A histidine flanked by arginines sits on a helical stretch of the ABM domain-containing protein from Actinomycetes. Its ring can both form hydrogen bonds and lie against nonpolar side chains, and it marks the site addressed here by a 63-residue minibinder.

The target sequence: MPTPQPTPPTKTQPAPPPEASSGSSVFRVLLRMQIHSGMEQEFEQTWFQVGQAVTDHPANLGQWLARSQEEEGVYYIVSDWADEQRFREFEHSQGHLAHRTRLHPFRSGGTMTTMQVVYAMTGTGTDPR

The starting binder: SRKEELEKALEKLIKKYVKQGMEEDEIMDKIYEVMTEKYGLTMSQVADLLIEFFIEGKIEELQ

Structure prediction before any mutation:
């Protein structure tokens, strides 16, 4: 019994342009945090456990925790939001207060940088996720 | 109860540090230090206590 192969497209269609607007409204927050020496693993675990307070907000588009490869004990958090106003409302909420309180003992310092995403381009890599 | 003792200790510390004019991060540092060292709490337990204190509206007693 022959298995039909997926049919390639029978005619060339132009690829739709990347959705430029997917990044045009994104408000991005970058946090740089110095973590106390010896607390890195507990910080990573705690951040993952409490991160739902951020990602549950309807305006949050995602967040990432990354360890610096250049600076020992330094972490970056990227947090994407539908707009600045919705982020500022979260920033003053009880959910943010609780989230900040749980993460407070791990950090010795930190900075916040905010930015507006101008363009976003989707990668075409084929590696599985 | 033990929880009531901890909450009273926390309230007393917060009121003291606020009256001294400490910044919030310094107050939090001192609370974590005192509650772990004197009362034997873990960092997670101190966080639970603080969150309950702040969210249950006990912050109004400090302002």

Every structure and binding outcome below is a prediction, with no affinity measurement behind it.

At the start, the binder's second helix surrounds that histidine, His104, and offers acidic side chains to the target's Arg100 and Arg107. Its third helix covers target residues Ala98, Thr101 and Arg102 and reaches a nonpolar patch made of Met39, Pro105 and Phe106. Each mutant is built from and compared with the best design so far, which we call the template.

Is changing the binder's Asp29 to Thr and Glu56 to Phe expected to enhance or reduce affinity? It is expected to enhance it. In helix 2, Thr29 keeps the aspartate's hydrogen bond to the target's His104 and adds a backbone hydrogen bond to the same residue. Position 56, in helix 4, has no steady target contact before or after. The extra bond may help, but the two mutations cannot be credited separately. This mutant becomes the template.

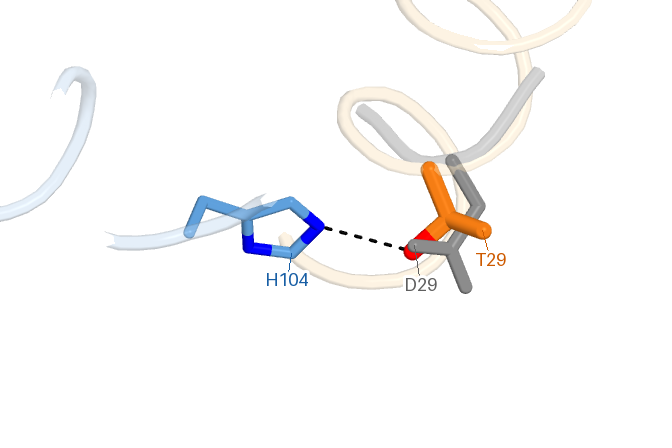
Asp29 to Thr beside His104, with the old side chain gray, the new one orange and the target's residues blue. Only one of the repeated predictions is pictured each time, with dashes for its possible hydrogen bonds; only those that persist from model to model count as bonds in the text.

Does changing Thr29 to Asp, Tyr32 to Phe and Met43 to Lys raise binding? It doesn't; predicted binding is about flat, and the template stays. In helix 3, Lys43 covers the target's nonpolar patch as methionine does and adds a salt bridge to its Glu42. Meanwhile, Phe32 lacks the hydroxyl that bonds to the backbone of target Thr101, and binder positions 25 and 29 lose backbone hydrogen bonds to His104. Gains and losses may cancel.

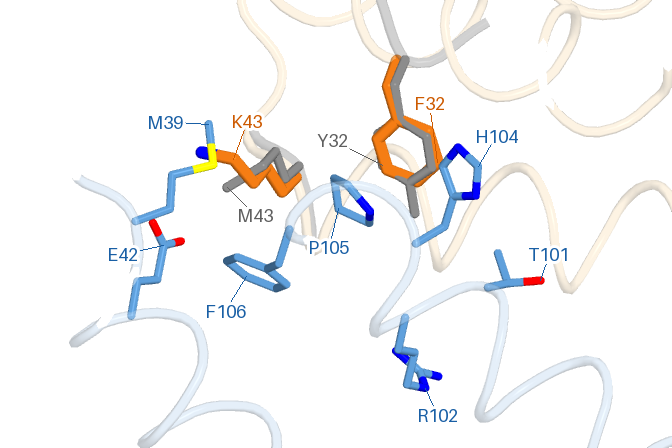
Met43 to Lys and Tyr32 to Phe, with target residues including Glu42, Thr101, His104 and Pro105.

Consider Thr29 to Asp, Met43 to Lys and Phe54 to Glu. Do they raise, lower or preserve binding? They are predicted to raise it. Lys43 again lies along the patch and pairs with Glu42, a good match for its hydrocarbon stem and charged tip. Loop position 54 gives up only a glancing contact with target Leu97. Elsewhere, the binder's Asp25 gains a salt bridge to Arg100 and its Phe56 settles against Leu97 and Arg100, although its Met28 and Ile55 lose contact with Thr101 and Gln94, respectively. All three mutations carry forward.

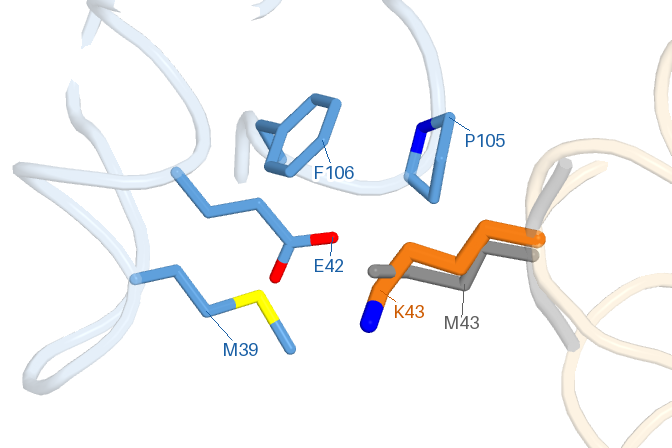
Met43 to Lys among the target's Met39, Glu42, Pro105 and Phe106.

Should we expect Tyr32 to Glu with Lys43 to Ser to strengthen or weaken affinity? We should expect a large weakening. Glu32 still touches the target's Pro105 but loses the tyrosine's contacts with His104 and Thr101. Ser43, probably too short, holds neither the patch nor Glu42.

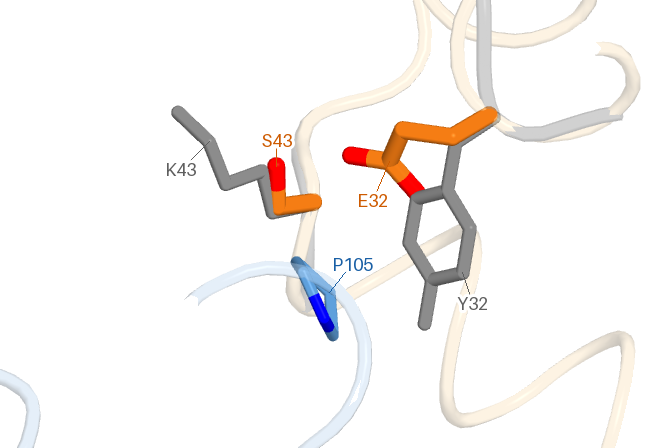
Lys43 to Ser and Tyr32 to Glu near target Pro105, with the old binder laid onto the new pose.

Does Lys43 to Arg, together with Ile55 to Leu, improve binding? It doesn't; modelled binding falls. Arginine keeps the charge and the contact with Pro105, but leaves Met39, Phe106 and Glu42, hydrogen-bonding instead to the target's His36 and the Pro105 backbone. In helix 4, Leu55 loses a faint contact with Thr101. Contacts around His104 rearrange, and the binder's Asp25 loses its bridge to Arg100. Positive charge alone does not reproduce lysine's fit.

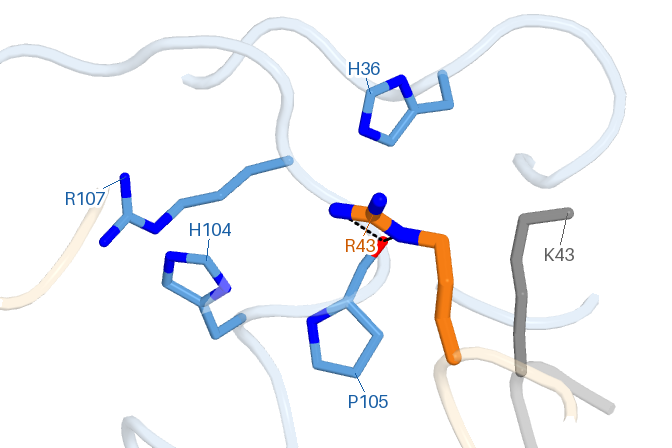
Lys43 to Arg with target His36, His104, Pro105 and Arg107, the old binder overlaid on the new pose.

Take Tyr32 to Phe, Asp48 to Glu and Phe56 to Glu. Does binding rise, fall or hold? It is predicted to fall sharply. This mutant cannot be placed reliably on the target, so its contacts are unknown. In the template, Asp48 of helix 3 pairs with target Arg102 and Phe56 rests on Leu97 and Arg100. Lengthening the first and putting a charge on the second could disturb both.

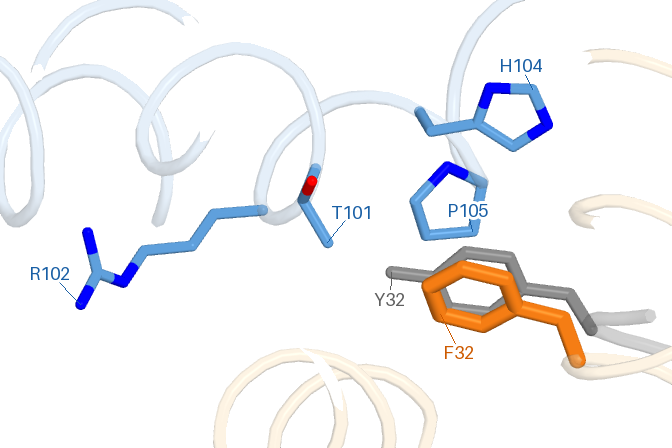
Tyr32 to Phe beside the target's Thr101, Arg102, His104 and Pro105.

Are Asp25 to Arg and Phe56 to Asn expected to enhance affinity or reduce it? They are expected to reduce it greatly. Asp25, in helix 2, bridges the target's Arg100 and Arg107, whereas arginine brings a like charge to that pair and merely grazes His104. Asn56 retains only a trace of the ring's contact with Leu97. Both charge repulsion and lost packing are plausible causes.

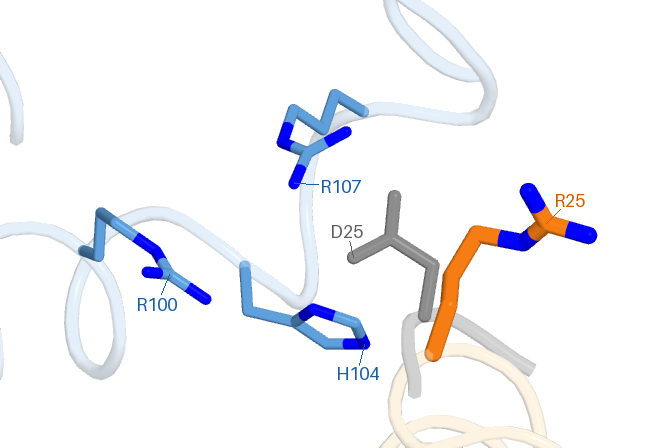
Asp25 to Arg with the target's Arg100, His104 and Arg107.

Would Met28 to Ile with Tyr32 to Phe raise binding? It wouldn't; computed binding drops a long way. Both helix 2 positions still lie against His104, but the hydrogen bond to the Thr101 backbone goes, and the binder's Lys43 loses Glu42 and Phe106. Isoleucine branches close to the backbone and might shift how the helix sits, though this pair does not isolate that effect.

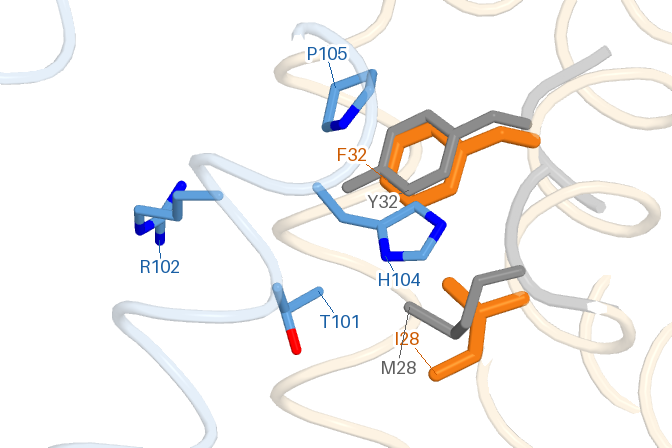
Tyr32 to Phe and Met28 to Ile facing target Thr101, Arg102, His104 and Pro105.

Consider Tyr32 to Phe with Thr36 to Ile. Is binding raised, lowered or preserved? It is raised in the prediction, and this mutant becomes the template. Phe32 keeps the ring against His104 and Pro105, so the hydroxyl's bond to Thr101 appears dispensable here. Position 36, also in helix 2, makes no steady target contact as either residue, while the binder's Ala47 gains contact with Thr101. Isoleucine may suit the helix better than threonine, but the contacts do not fully explain the gain.

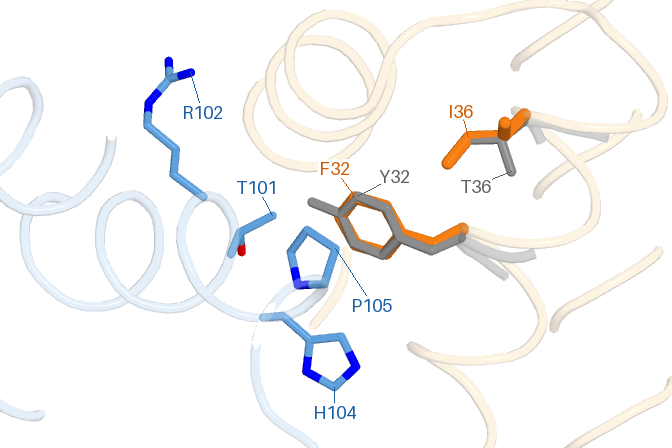
Tyr32 to Phe and Thr36 to Ile, shown with target Thr101, Arg102, His104 and Pro105.

Is Asp25 to Ala plus Phe56 to Ala likely to help or hurt affinity? It is expected to hurt badly. Ala25 loses the salt bridges to Arg100 and Arg107 and hardly reaches His104. Ala56 keeps Leu97 but loses Arg100. No positive charge is introduced, so simply trimming these two side chains seems enough to do harm.

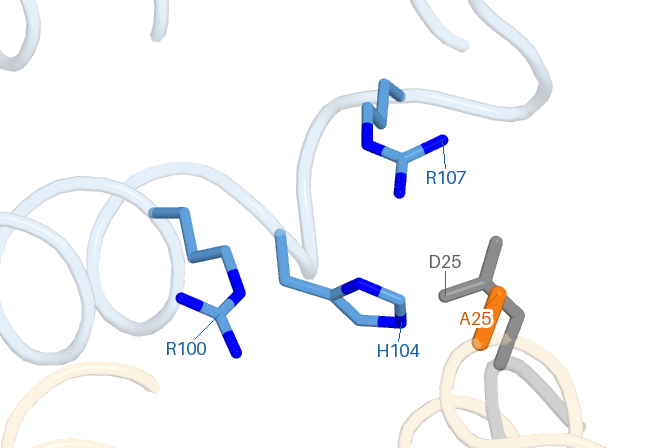
Asp25 to Ala near the target's Arg100, His104 and Arg107.

Do Glu24 to His, Lys43 to Met and Ala47 to Leu raise binding? They don't; predicted binding is far weaker, and no dependable arrangement of the complex emerges. The mutations remove the charges that pair Glu24, in helix 2, with target Arg100 and Lys43 with target Glu42. Leucine may also crowd the spot where Ala47, in helix 3, meets Thr101 and Arg102.

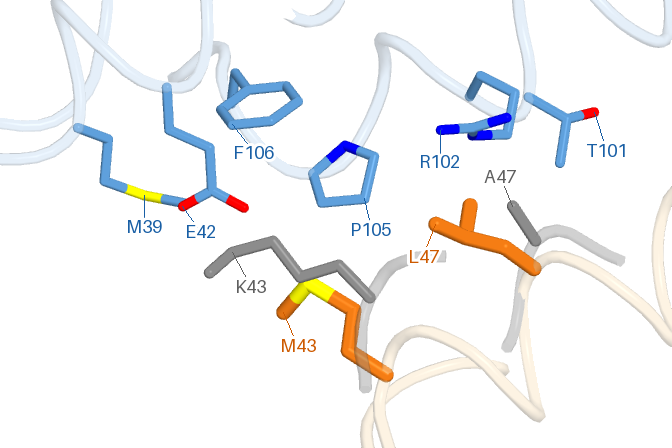
Lys43 to Met and Ala47 to Leu, with target residues including Glu42, Thr101, Arg102 and Phe106.

Suppose we change Asp29 to Glu and Ile51 to Leu. Does binding go up, go down or stay put? Modelled binding goes far down, conservative as both mutations look. The longer Glu29 loses the hydrogen bond to His104, and Leu51, in helix 3, keeps Ala98 and Thr101 but lets go of Arg102. The binder's Phe32 also slips off His104, and its Asp25 trades the Arg100 bridge for a backbone hydrogen bond to His104. Side-chain length and branching seem to matter here.

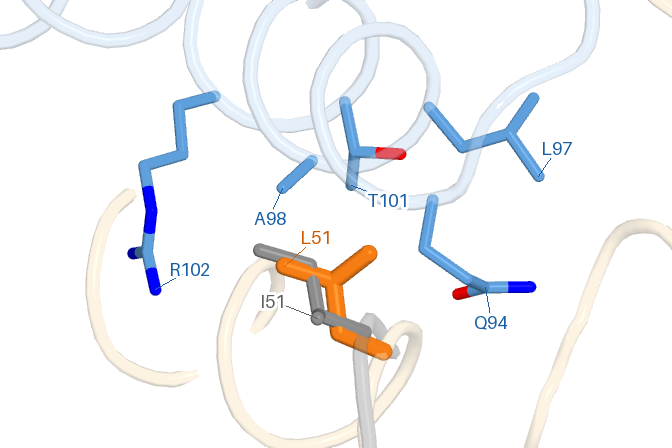
Ile51 to Leu among target Gln94, Leu97, Ala98, Thr101 and Arg102.

Would Ile51 to Thr with Phe56 to Lys be affinity-enhancing or affinity-reducing? The pair is expected to be strongly reducing. Thr51 still touches Ala98 and forms hydrogen bonds with the target's Gln94 and Thr101, but loses Arg102. Lys56 leaves Leu97 and Arg100 to bond with the backbone of target Glu91. The new polar contacts apparently do not repay the lost nonpolar packing.

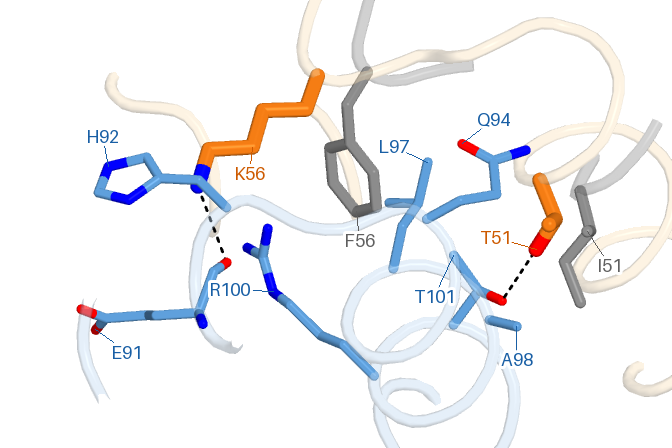
Ile51 to Thr and Phe56 to Lys, with target residues including Glu91, Gln94, Leu97 and Thr101.

Does Asp25 to Glu with Lys43 to Pro strengthen binding? It doesn't; computed binding is much weaker. Glu25 preserves the bridges to Arg100 and Arg107 but no longer rests on His104. Pro43 touches only the target's Pro105, giving up Met39, Phe106 and Glu42. More contact is lost at position 43, although either mutation could contribute.

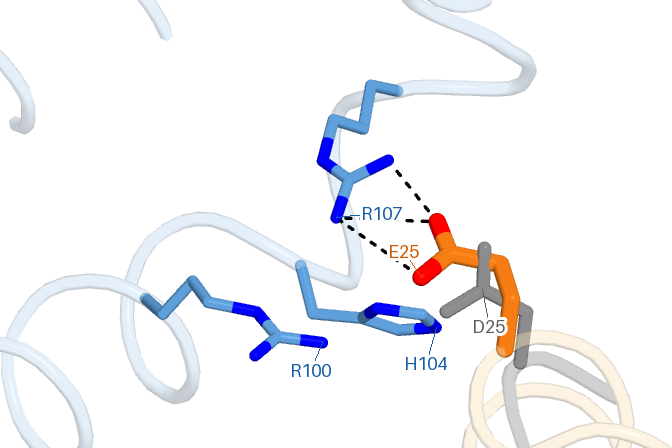
Asp25 to Glu beside target Arg100, His104 and Arg107.

Consider Ala9 to Leu, Asp29 to Asn and Lys43 to Pro. Do they raise, lower or preserve binding? They are predicted to lower it steeply. Position 9, in helix 1, has no steady target contact either way, and Asn29 keeps the hydrogen bond to His104. Suspicion therefore falls on Pro43, which again reaches only Pro105.

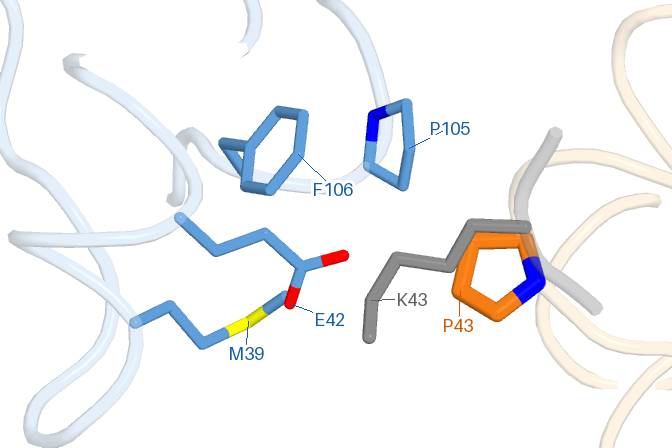
Lys43 to Pro with the target's Met39, Glu42, Pro105 and Phe106.

Should Asp25 to Tyr and Ile51 to Arg enhance or reduce affinity? A large reduction is expected, and the binder's placement becomes uncertain. Tyrosine cannot supply the aspartate's charge to Arg100 and Arg107. Arginine at 51 would replace compact packing with a long, positive side chain near the target's own Arg102, a likely mismatch.

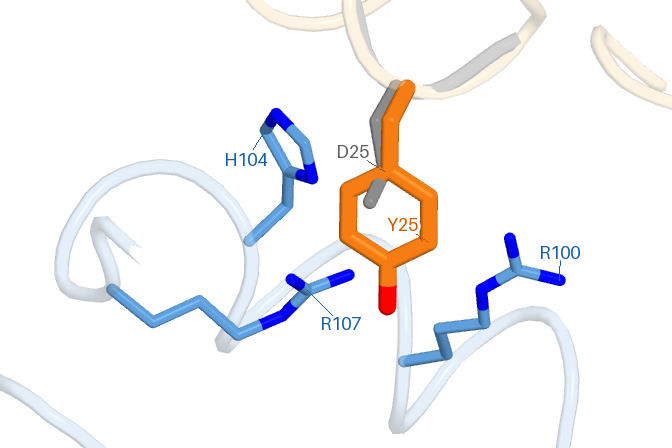
Asp25 to Tyr near target Arg100, His104 and Arg107, with the mutant laid onto the template's pose.

Can Ala47 to Leu with Ile51 to Met raise binding? Not in the prediction, where it drops severely and no trustworthy complex is found. In the template, these neighbors on helix 3 both meet Thr101 and Arg102. The replacements remain nonpolar, so excess bulk or a different shape is the likelier trouble.

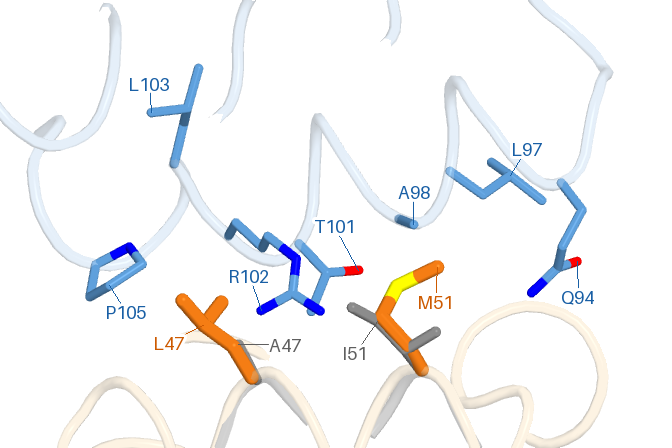
Ile51 to Met and Ala47 to Leu overlaid on the template's pose, with target residues including Ala98, Thr101 and Arg102.

Take Met28 to Val and Lys43 to Pro. Does binding improve, decline or hold steady? Modelled binding declines greatly. Val28 still contacts His104, but Pro43 loses the Glu42 salt bridge and all of the patch except Pro105. The binder's Ala47 also comes away from Thr101. Every mutant with this proline fares similarly, which implicates it, though it is never tested alone.

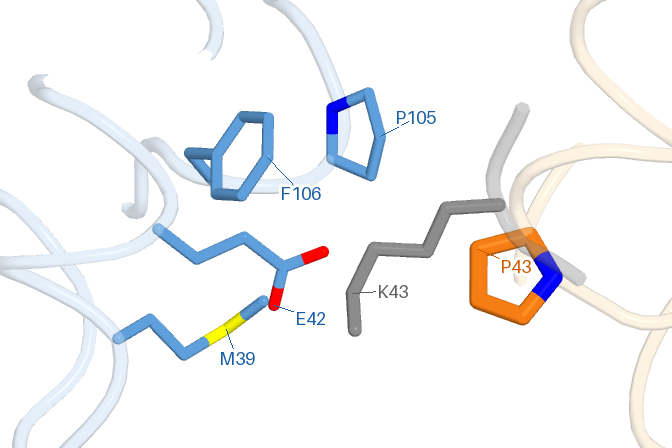
Lys43 to Pro, shown with target Met39, Glu42, Pro105 and Phe106.

Are Phe32 to His and Asp48 to Glu expected to add to affinity or take from it? They are expected to take a great deal, and the modelled complex is too uncertain to read contacts from. Histidine puts a more polar ring where Phe32 lies on His104 and Pro105, while the longer glutamate may misplace the charge that Asp48 presents to Arg102.

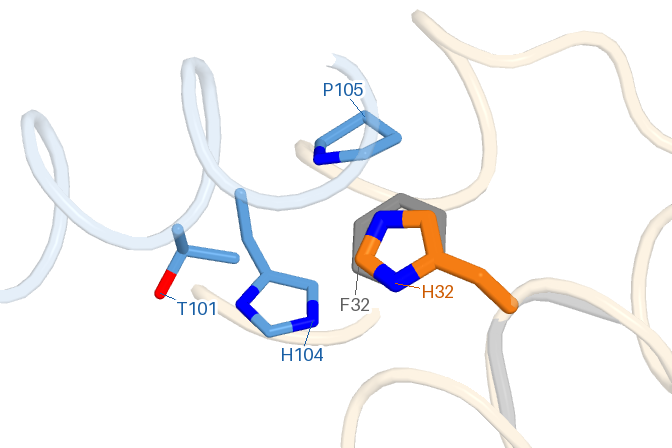
Phe32 to His near target Thr101, His104 and Pro105, with the mutant set onto the template's pose.

The best design overall is the template established by Tyr32 to Phe and Thr36 to Ile. It also carries Met43 to Lys, Phe54 to Glu and Glu56 to Phe, with position 29 back at its original aspartate. It is predicted to bind far better than the starting design, and its interface is modelled with confidence.

Its sequence: SRKEELEKALEKLIKKYVKQGMEEDEIMDKIFEVMIEKYGLTKSQVADLLIEFEIFGKIEELQ

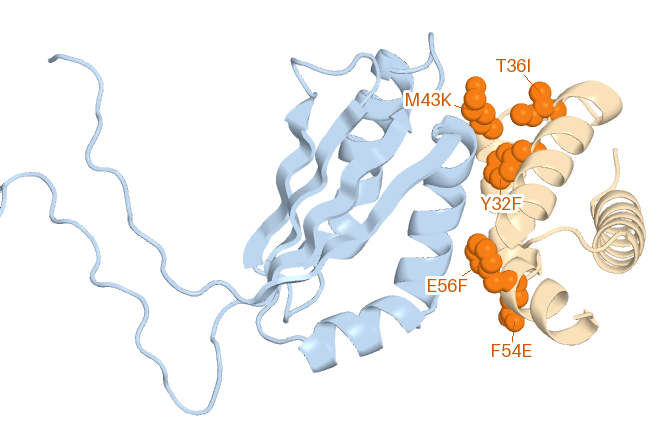
The final complex, with the target pale blue, the binder pale orange and side chains that differ from the start as orange spheres.

What does this target want from a binder? Because the mutations come in groups, preferences at single positions are inferences. Along helix 2, the predictions favor acids facing the target's arginines: Glu24 for Arg100, and Asp25 for both Arg100 and Arg107. Around the target's His104, they favor the flexible Met28, a short hydrogen-bonding residue such as Asp or Thr at 29, and a Phe or Tyr ring at 32 that also covers Pro105.

Along helix 3, they favor Lys43, which spans the target's nonpolar patch and reaches Glu42, then a small Ala47, an Asp48 paired with Arg102, and nonpolar Leu50 and Ile51 over Thr101. In helix 4, Phe56 extends the packing to Leu97 and Arg100.

The predictions disfavor mutants that remove the acid at 25, put Ser, Pro or Arg at 43, enlarge Ala47, reshape Ile51, or replace the rings at 32 and 56 with small or polar residues. Even Asp to Glu at 25, 29 or 48, and branched replacements for Met28, appear only in mutants with much weaker predicted binding, so this surface seems to ask for matching length and shape as well as matching chemistry.